The target was glutaredoxin from Desulfofustis.

Target sequence: MTDKKVSLLVLSTCLQCKALMELLKTHEIDYDVTHVDLMPKDERSELFKKMAPYNEKKAFPVIFIGDKAIIGFQRKLIMEELGVNQ

Starting nanobody, numbered sequentially along the chain: QVQLVESGGGLVQPGGSLRLSCAASGFSSKIKNIGWYRQAPGKQRELVARFISAFLTLYADSVKGRFTISGDNAKNTVYLQMNSLKPEDTAVYYCNALALDERNPTTLIQYWGQGTQVTVSS

A model of the two together, with the target as the first chain:
Amino acid sequence: MTDKKVSLLVLSTCLQCKALMELLKTHEIDYDVTHVDLMPKDERSELFKKMAPYNEKKAFPVIFIGDKAIIGFQRKLIMEELGVNQ
Amino acid sequence: QVQLVESGGGLVQPGGSLRLSCAASGFSSKIKNIGWYRQAPGKQRELVARFISAFLTLYADSVKGRFTISGDNAKNTVYLQMNSLKPEDTAVYYCNALALDERNPTTLIQYWGQGTQVTVSS
């Protein structure tokens, strides 16, 4: 089990985002989540500016594990970074 | 019930520092997306900083490099360290929290503190 911090950026209507959250819950991984589409407009604009260097296409979900960011629901890579069985 | 309590405001000279705290209670889980807004007399309330995670914090352009937001899950507390203060930072600073409505998870509920006055004057 990982001791790394896990944080997610998701959209409230995104099926892959929901699938990622279910995967994390199934493996009892604590995580923070931000629903980007529900954020105040000015804060969402600042978030997109900050994401641009590594997520120009604004793809979701985004998962941070420790100091690494993974764009999209890349199940195998995410499981490897979390140190959990598949 | 959810409560947000600010502290740490006061009077300081230009170039000085202050540290604001926002203590959250009544939430059933970890720190919610807590941030700071400010409102100067005659102006609209504006975002100062938002704590999303250790890797993702948002700042207004006017405070970047001078203000630092941080969180402490063990105490359900978020801090705003304000350095190199300027007279234009004078405002009432409000703690704000964003939480999903558990009954309708497509809706955010905003919670606001009472505000703490910061005055930067020579």

All structures and changes in binding below were predicted by computation, and none was measured.

The first step swapped N to A at position 33 and T to S at position 57 of the binder. N33 had hydrogen-bonded to target T34, and T57 had made a backbone hydrogen bond with target K50. Predicted affinity stayed level with the starting design, which remained the template for further swaps. A33 made no lasting contact and S57 only grazed K50, so neither bond seemed essential.

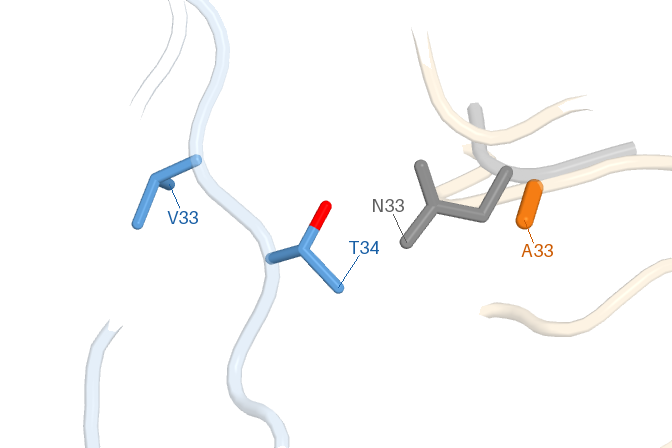
N to A at position 33 beside target V33 and T34, with the old side chain gray, the new one orange and target residues blue. Throughout, dashed lines are the polar contacts of just the one model drawn; the text follows the consensus of the predictions, so the two can differ.

Step two swapped N to Q at position 33 and R to G at position 50. N33 had bonded to target T34, and R50, in CDR2, had formed a salt bridge with target E43. The mutant was expected to bind far less avidly than the template and was dropped. It could not be placed reliably on the target. Glycine cannot pair with a carboxylate, making the lost bridge the likelier cause.

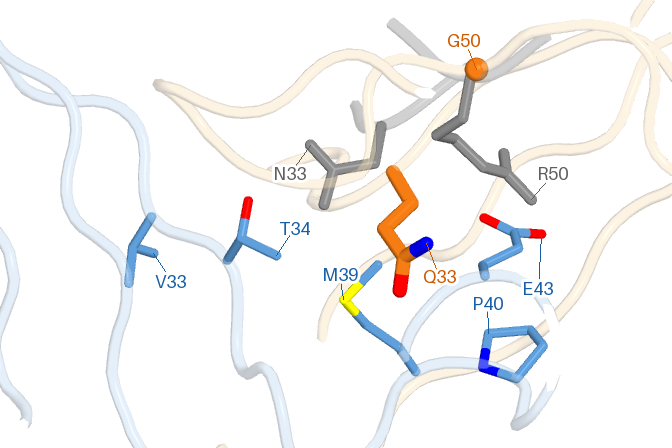
N to Q at position 33 and R to G at position 50, laid onto the template's pose near target T34 and E43.

Step three swapped S to N at position 53 and T to K at position 107. The old residues had only brushed target S7 and L38, respectively. The variant was predicted to show stronger binding and became the template. N53 packed against S7 and hydrogen-bonded to it, while K107 stayed marginal. The longer amide probably reached the strand better than serine, though the swaps were not tested separately.

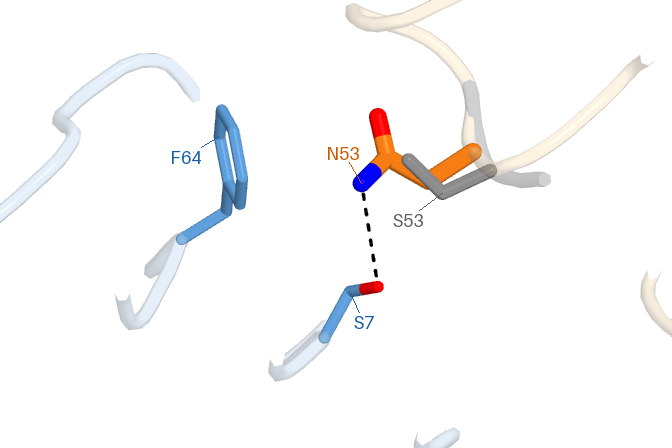
S to N at position 53, with target S7 and F64.

Step four swapped N to H at position 33 and L to I at position 98. N33 had bonded to target T34, and L98, in CDR3, had rested on target P40. Basically, the pair left computed binding where it was, and the template stood. H33 bonded to target D32 and T34, and I98 still covered P40. Extra polar contact may only have repaid the cost of displacing water.

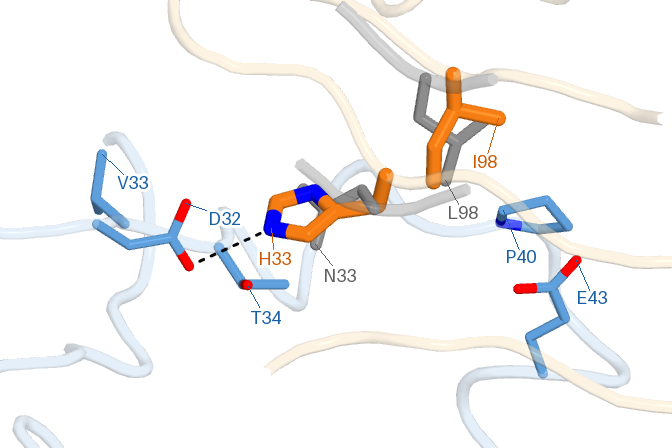
N to H at position 33 and L to I at position 98, with target D32, T34 and P40.

Step five swapped N to L at position 33 and I to Y at position 52. N33 had held its bond to target T34, while I52 had lightly touched target S7, L9, T34, M39 and L47. Predicted affinity stayed level with the template, which was kept. L33 lay against target M39, and Y52 packed against target T34, M39 and L47 and bonded to E43. The site apparently had room for a ring without rewarding it.

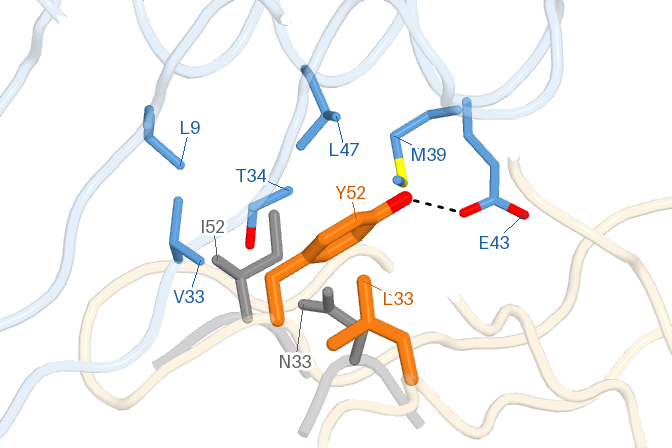
N to L at position 33 and I to Y at position 52, with target T34, M39, E43 and L47.

Step six swapped R to H at position 50 and L to F at position 100. R50 had packed against target E43 and paired with its charge, and L100 had leaned on target H35. The mutant was expected to bind much less avidly and was discarded. No dependable pose emerged. Histidine, shorter and mostly neutral, was probably a poor substitute for arginine, although the bulkier F100 could have contributed.

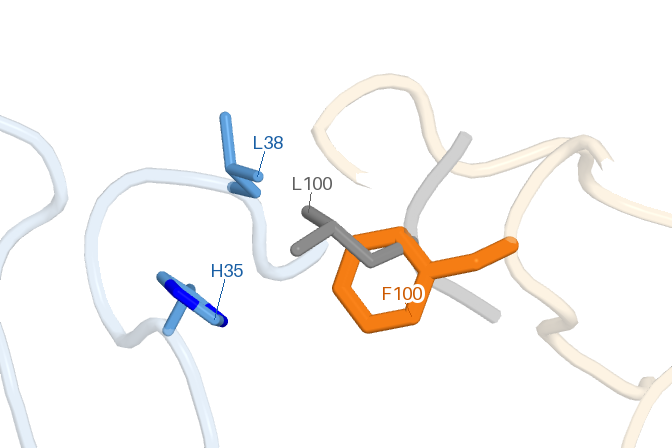
L to F at position 100, with target H35 and L38.

Step seven swapped L to Y at position 58 and L to I at position 108. L58 had lain against the target helix at E43, E46 and L47, and L108 against target L38. The variant was predicted to show weaker binding, so the template stayed. Y58 bonded to E43 and reached target K50, and I108 still met L38. However, binder N53 lost its packing on target S7, F55 left target G66, and T57 lost its backbone bond. The larger ring may have nudged CDR2 out of place.

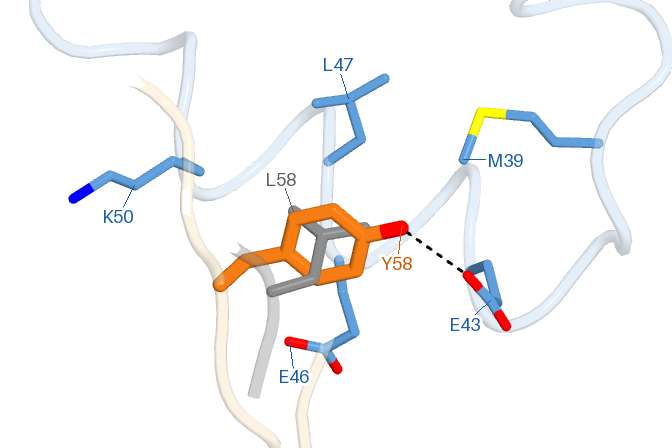
L to Y at position 58, with target E43, E46, L47 and K50.

Step eight swapped L to F at position 58 and K to R at position 107. L58 had covered target E43, E46 and L47, and K107 had skimmed target L38. Basically, modelled binding did not move, and neither swap was kept. F58 retained the helix contacts and added target M39, while R107 remained peripheral. Binder K64 gained a salt bridge to target E46, but T57 again lost its bond, so gains and losses perhaps cancelled.

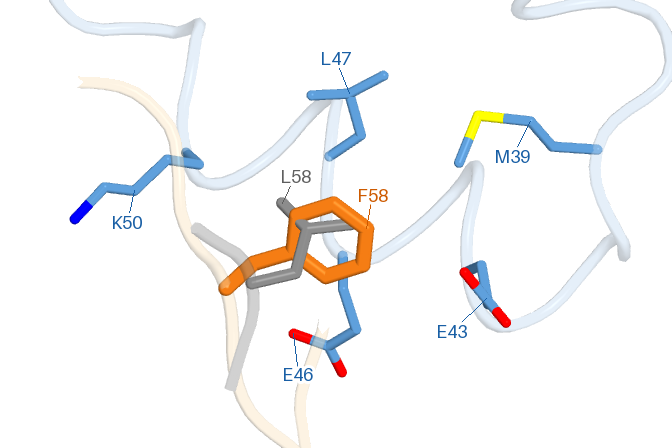
L to F at position 58, with target M39, E43, E46 and L47.

Step nine swapped N to L at position 53 and L to I at position 56. N53 had bonded to target S7, and L56 had nestled among target L9, L47, K50 and F64. Predicted affinity matched that of the template, which carried on. L53 spread over the target's strands and made a backbone bond to K5. I56 no longer reached target L47, and binder F55 left target G66 and D67. Packing seemed to have been redistributed with no net benefit.

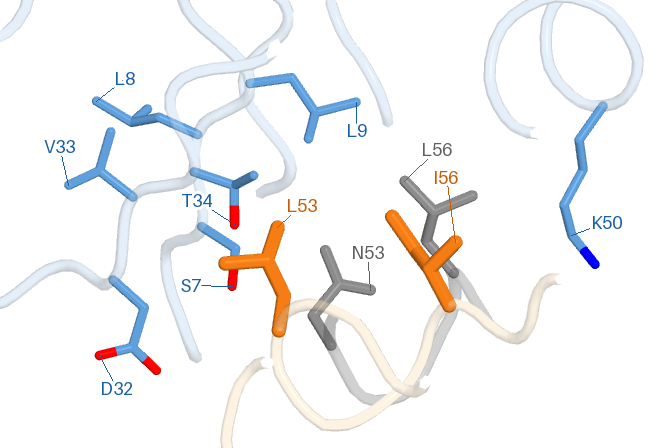
N to L at position 53 and L to I at position 56, with target S7, L9, T34 and K50.

Step ten swapped I to R at position 31 and I to Q at position 52. I31, in CDR1, had lacked a regular partner, and I52 had sat loosely near target residues including L9, M39 and L47. The mutant was expected to bind less avidly and was set aside. R31 packed against and bonded to target Y31, but Q52 made only glancing contacts, and binder L56 lost target K50. An unpaired amide may have suited this partly nonpolar patch poorly.

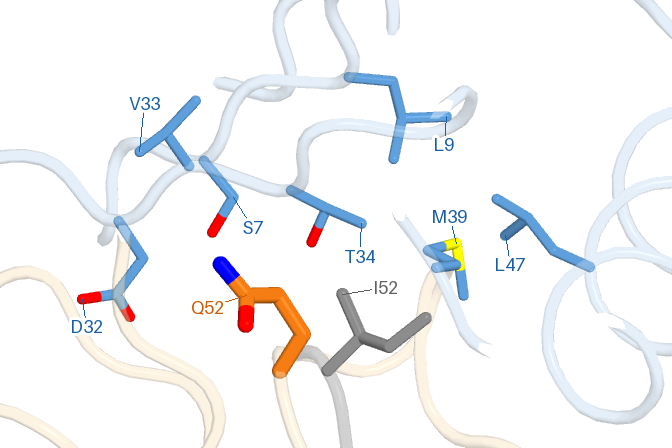
I to Q at position 52, with target L9, T34, M39 and L47.

Step eleven swapped K to D at position 32 and F to N at position 55. Binder K32 had hardly touched target D32, and F55 had rested on the target loop at G66 and D67. The variant was predicted to show stronger binding and took over as the template. The binder's new D32 packed against target T34 and H35, bonding to both the backbone and side chain of H35. N55 met target F64 and bonded to the G66 backbone. Short polar side chains plausibly suited these exposed bonding groups, and either swap could have helped.

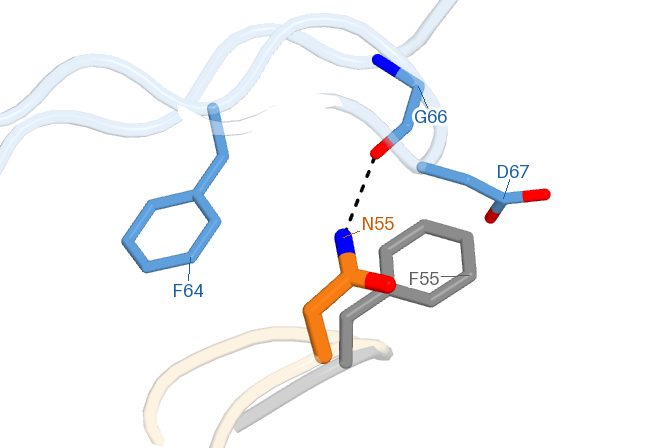
F to N at position 55, with target F64, G66 and D67.

Step twelve swapped N to E at position 55 and L to M at position 108. N55 had touched target F64 and bonded to G66, and L108 had packed against target L38. Basically, the pair pushed predicted binding upward, and both swaps entered the template. E55 gave up the G66 bond and lay against F64 and D67, while M108 spanned target H35 and L38. Methionine's flexible reach offered a plausible reason, whereas the contacts did not explain any benefit from a glutamate beside acidic D67.

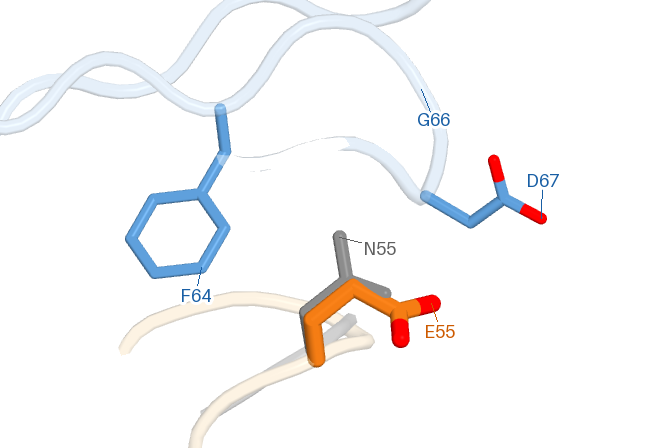
N to E at position 55, with target F64, G66 and D67.

Step thirteen swapped L to F at position 58 and M to V at position 108. L58 had contacted target E43, E46 and L47, and M108 had covered target H35 and L38. Predicted affinity sank far below that of the template, which was retained. The variant found no convincing pose. Since F58 had been tolerated in step eight, suspicion fell on the short, branched valine, though the template had changed in between.

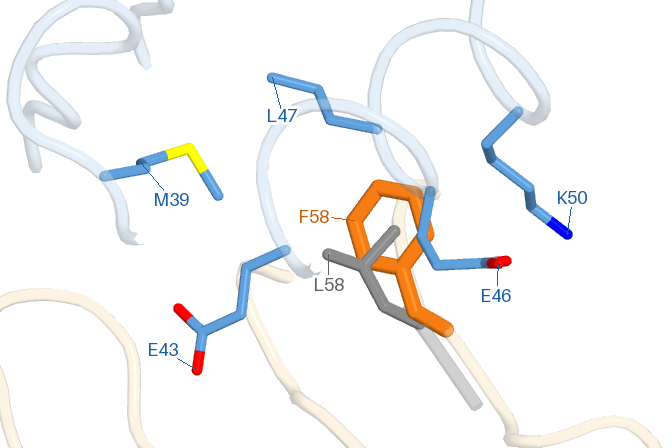
L to F at position 58, with target E43, E46 and L47.

Step fourteen swapped R to Y at position 50 and L to V at position 98. R50 had formed the salt bridge to target E43, and L98 had packed against target P40. The mutant was expected to bind far less avidly and was not kept. Its placement was uncertain. Three different replacements of R50, each with a different companion swap, had now fared alike, which pointed to a need for its long, charged side chain.

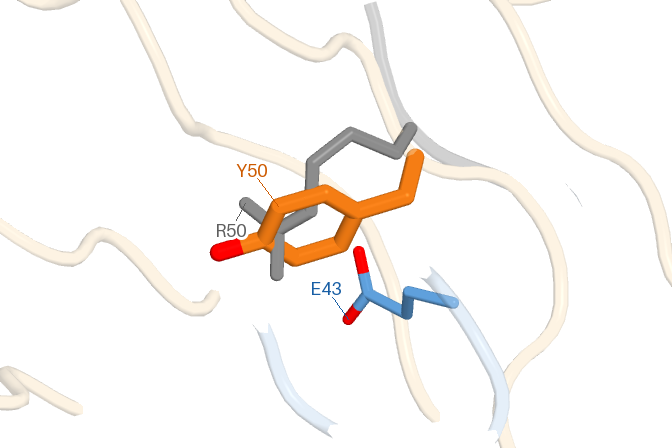
R to Y at position 50, laid onto the template's pose beside target E43.

Step fifteen swapped N to V at position 53 and L to W at position 58. N53 had bonded to target S7 and touched F64, and L58 had sat on the target's E43 helix. The variant was predicted to show much weaker binding, leaving the template unchanged. No trustworthy complex was obtained. A nonpolar residue had been accepted at position 53 before, so crowding by tryptophan seemed likelier, although valine's branching could also have mattered.

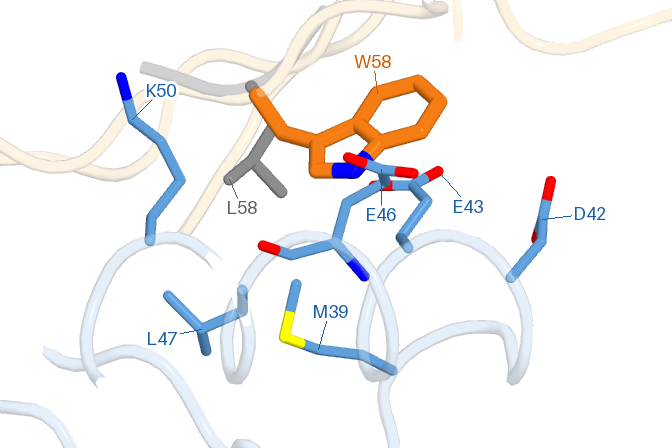
L to W at position 58, laid onto the template's pose among target E43, E46, L47 and K50.

Step sixteen swapped D to K at position 32 and M to L at position 108, restoring the starting residues. Binder D32 had engaged target T34 and H35, and M108 had covered target H35 and L38. Basically, the pair pushed predicted binding downward, and the template was kept. K32 only brushed target D32, L108 reached L38 alone, and binder N73 lost its bond to target D32. Both swaps gave up H35, suggesting that this histidine mattered, though their shares could not be separated.

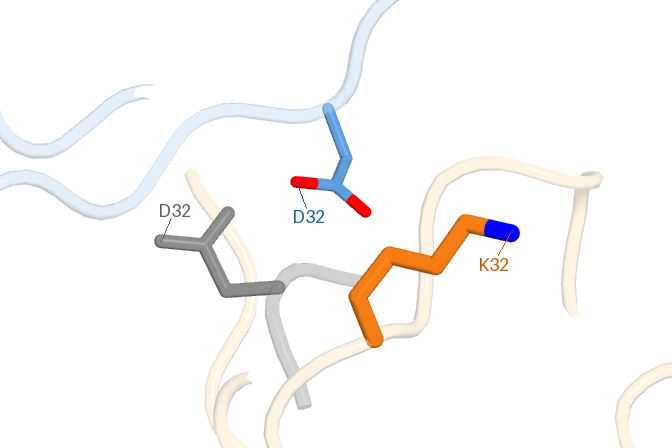
D to K at position 32 beside target D32, with the old binder laid onto the new pose.

The best design came from step twelve and was predicted to bind far better than the start, with a confidently modelled interface. It carried D32, N53, E55, K107 and M108.

Final sequence: QVQLVESGGGLVQPGGSLRLSCAASGFSSKIDNIGWYRQAPGKQRELVARFINAELTLYADSVKGRFTISGDNAKNTVYLQMNSLKPEDTAVYYCNALALDERNPTKMIQYWGQGTQVTVSS

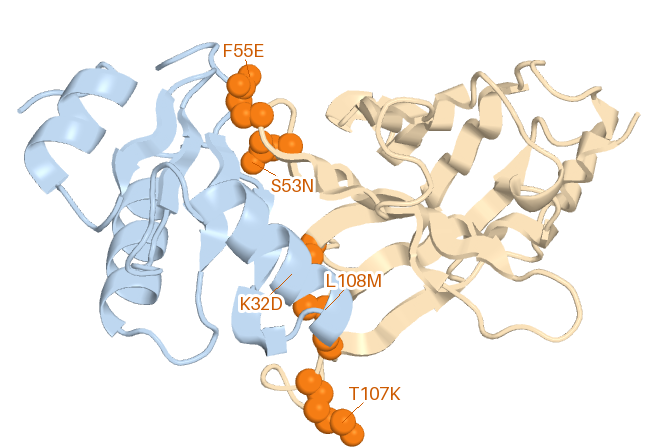
The final complex, with the target pale blue, the binder pale orange and the side chains that differ from the start as orange spheres.

The predictions favored arginine at binder position 50 to pair with target E43, supported by framework Y37 and L47. They favored aspartate at 32 and methionine at 108 around target H35 and L38. Leucine sufficed at 58 against the helix and at 56 near target L9 and F64. Asparagine at 53 suited target S7, though leucine was tolerated, and the best designs had a polar residue at 55 beside target F64. Position 33 accepted varied side chains.

Because swaps came in pairs, the cautions remained inferences. The predictions argued against replacing R50, putting tyrosine or tryptophan at 58, using a shorter or branched residue at 108, returning lysine to 32, or combining arginine at 31 with glutamine at 52.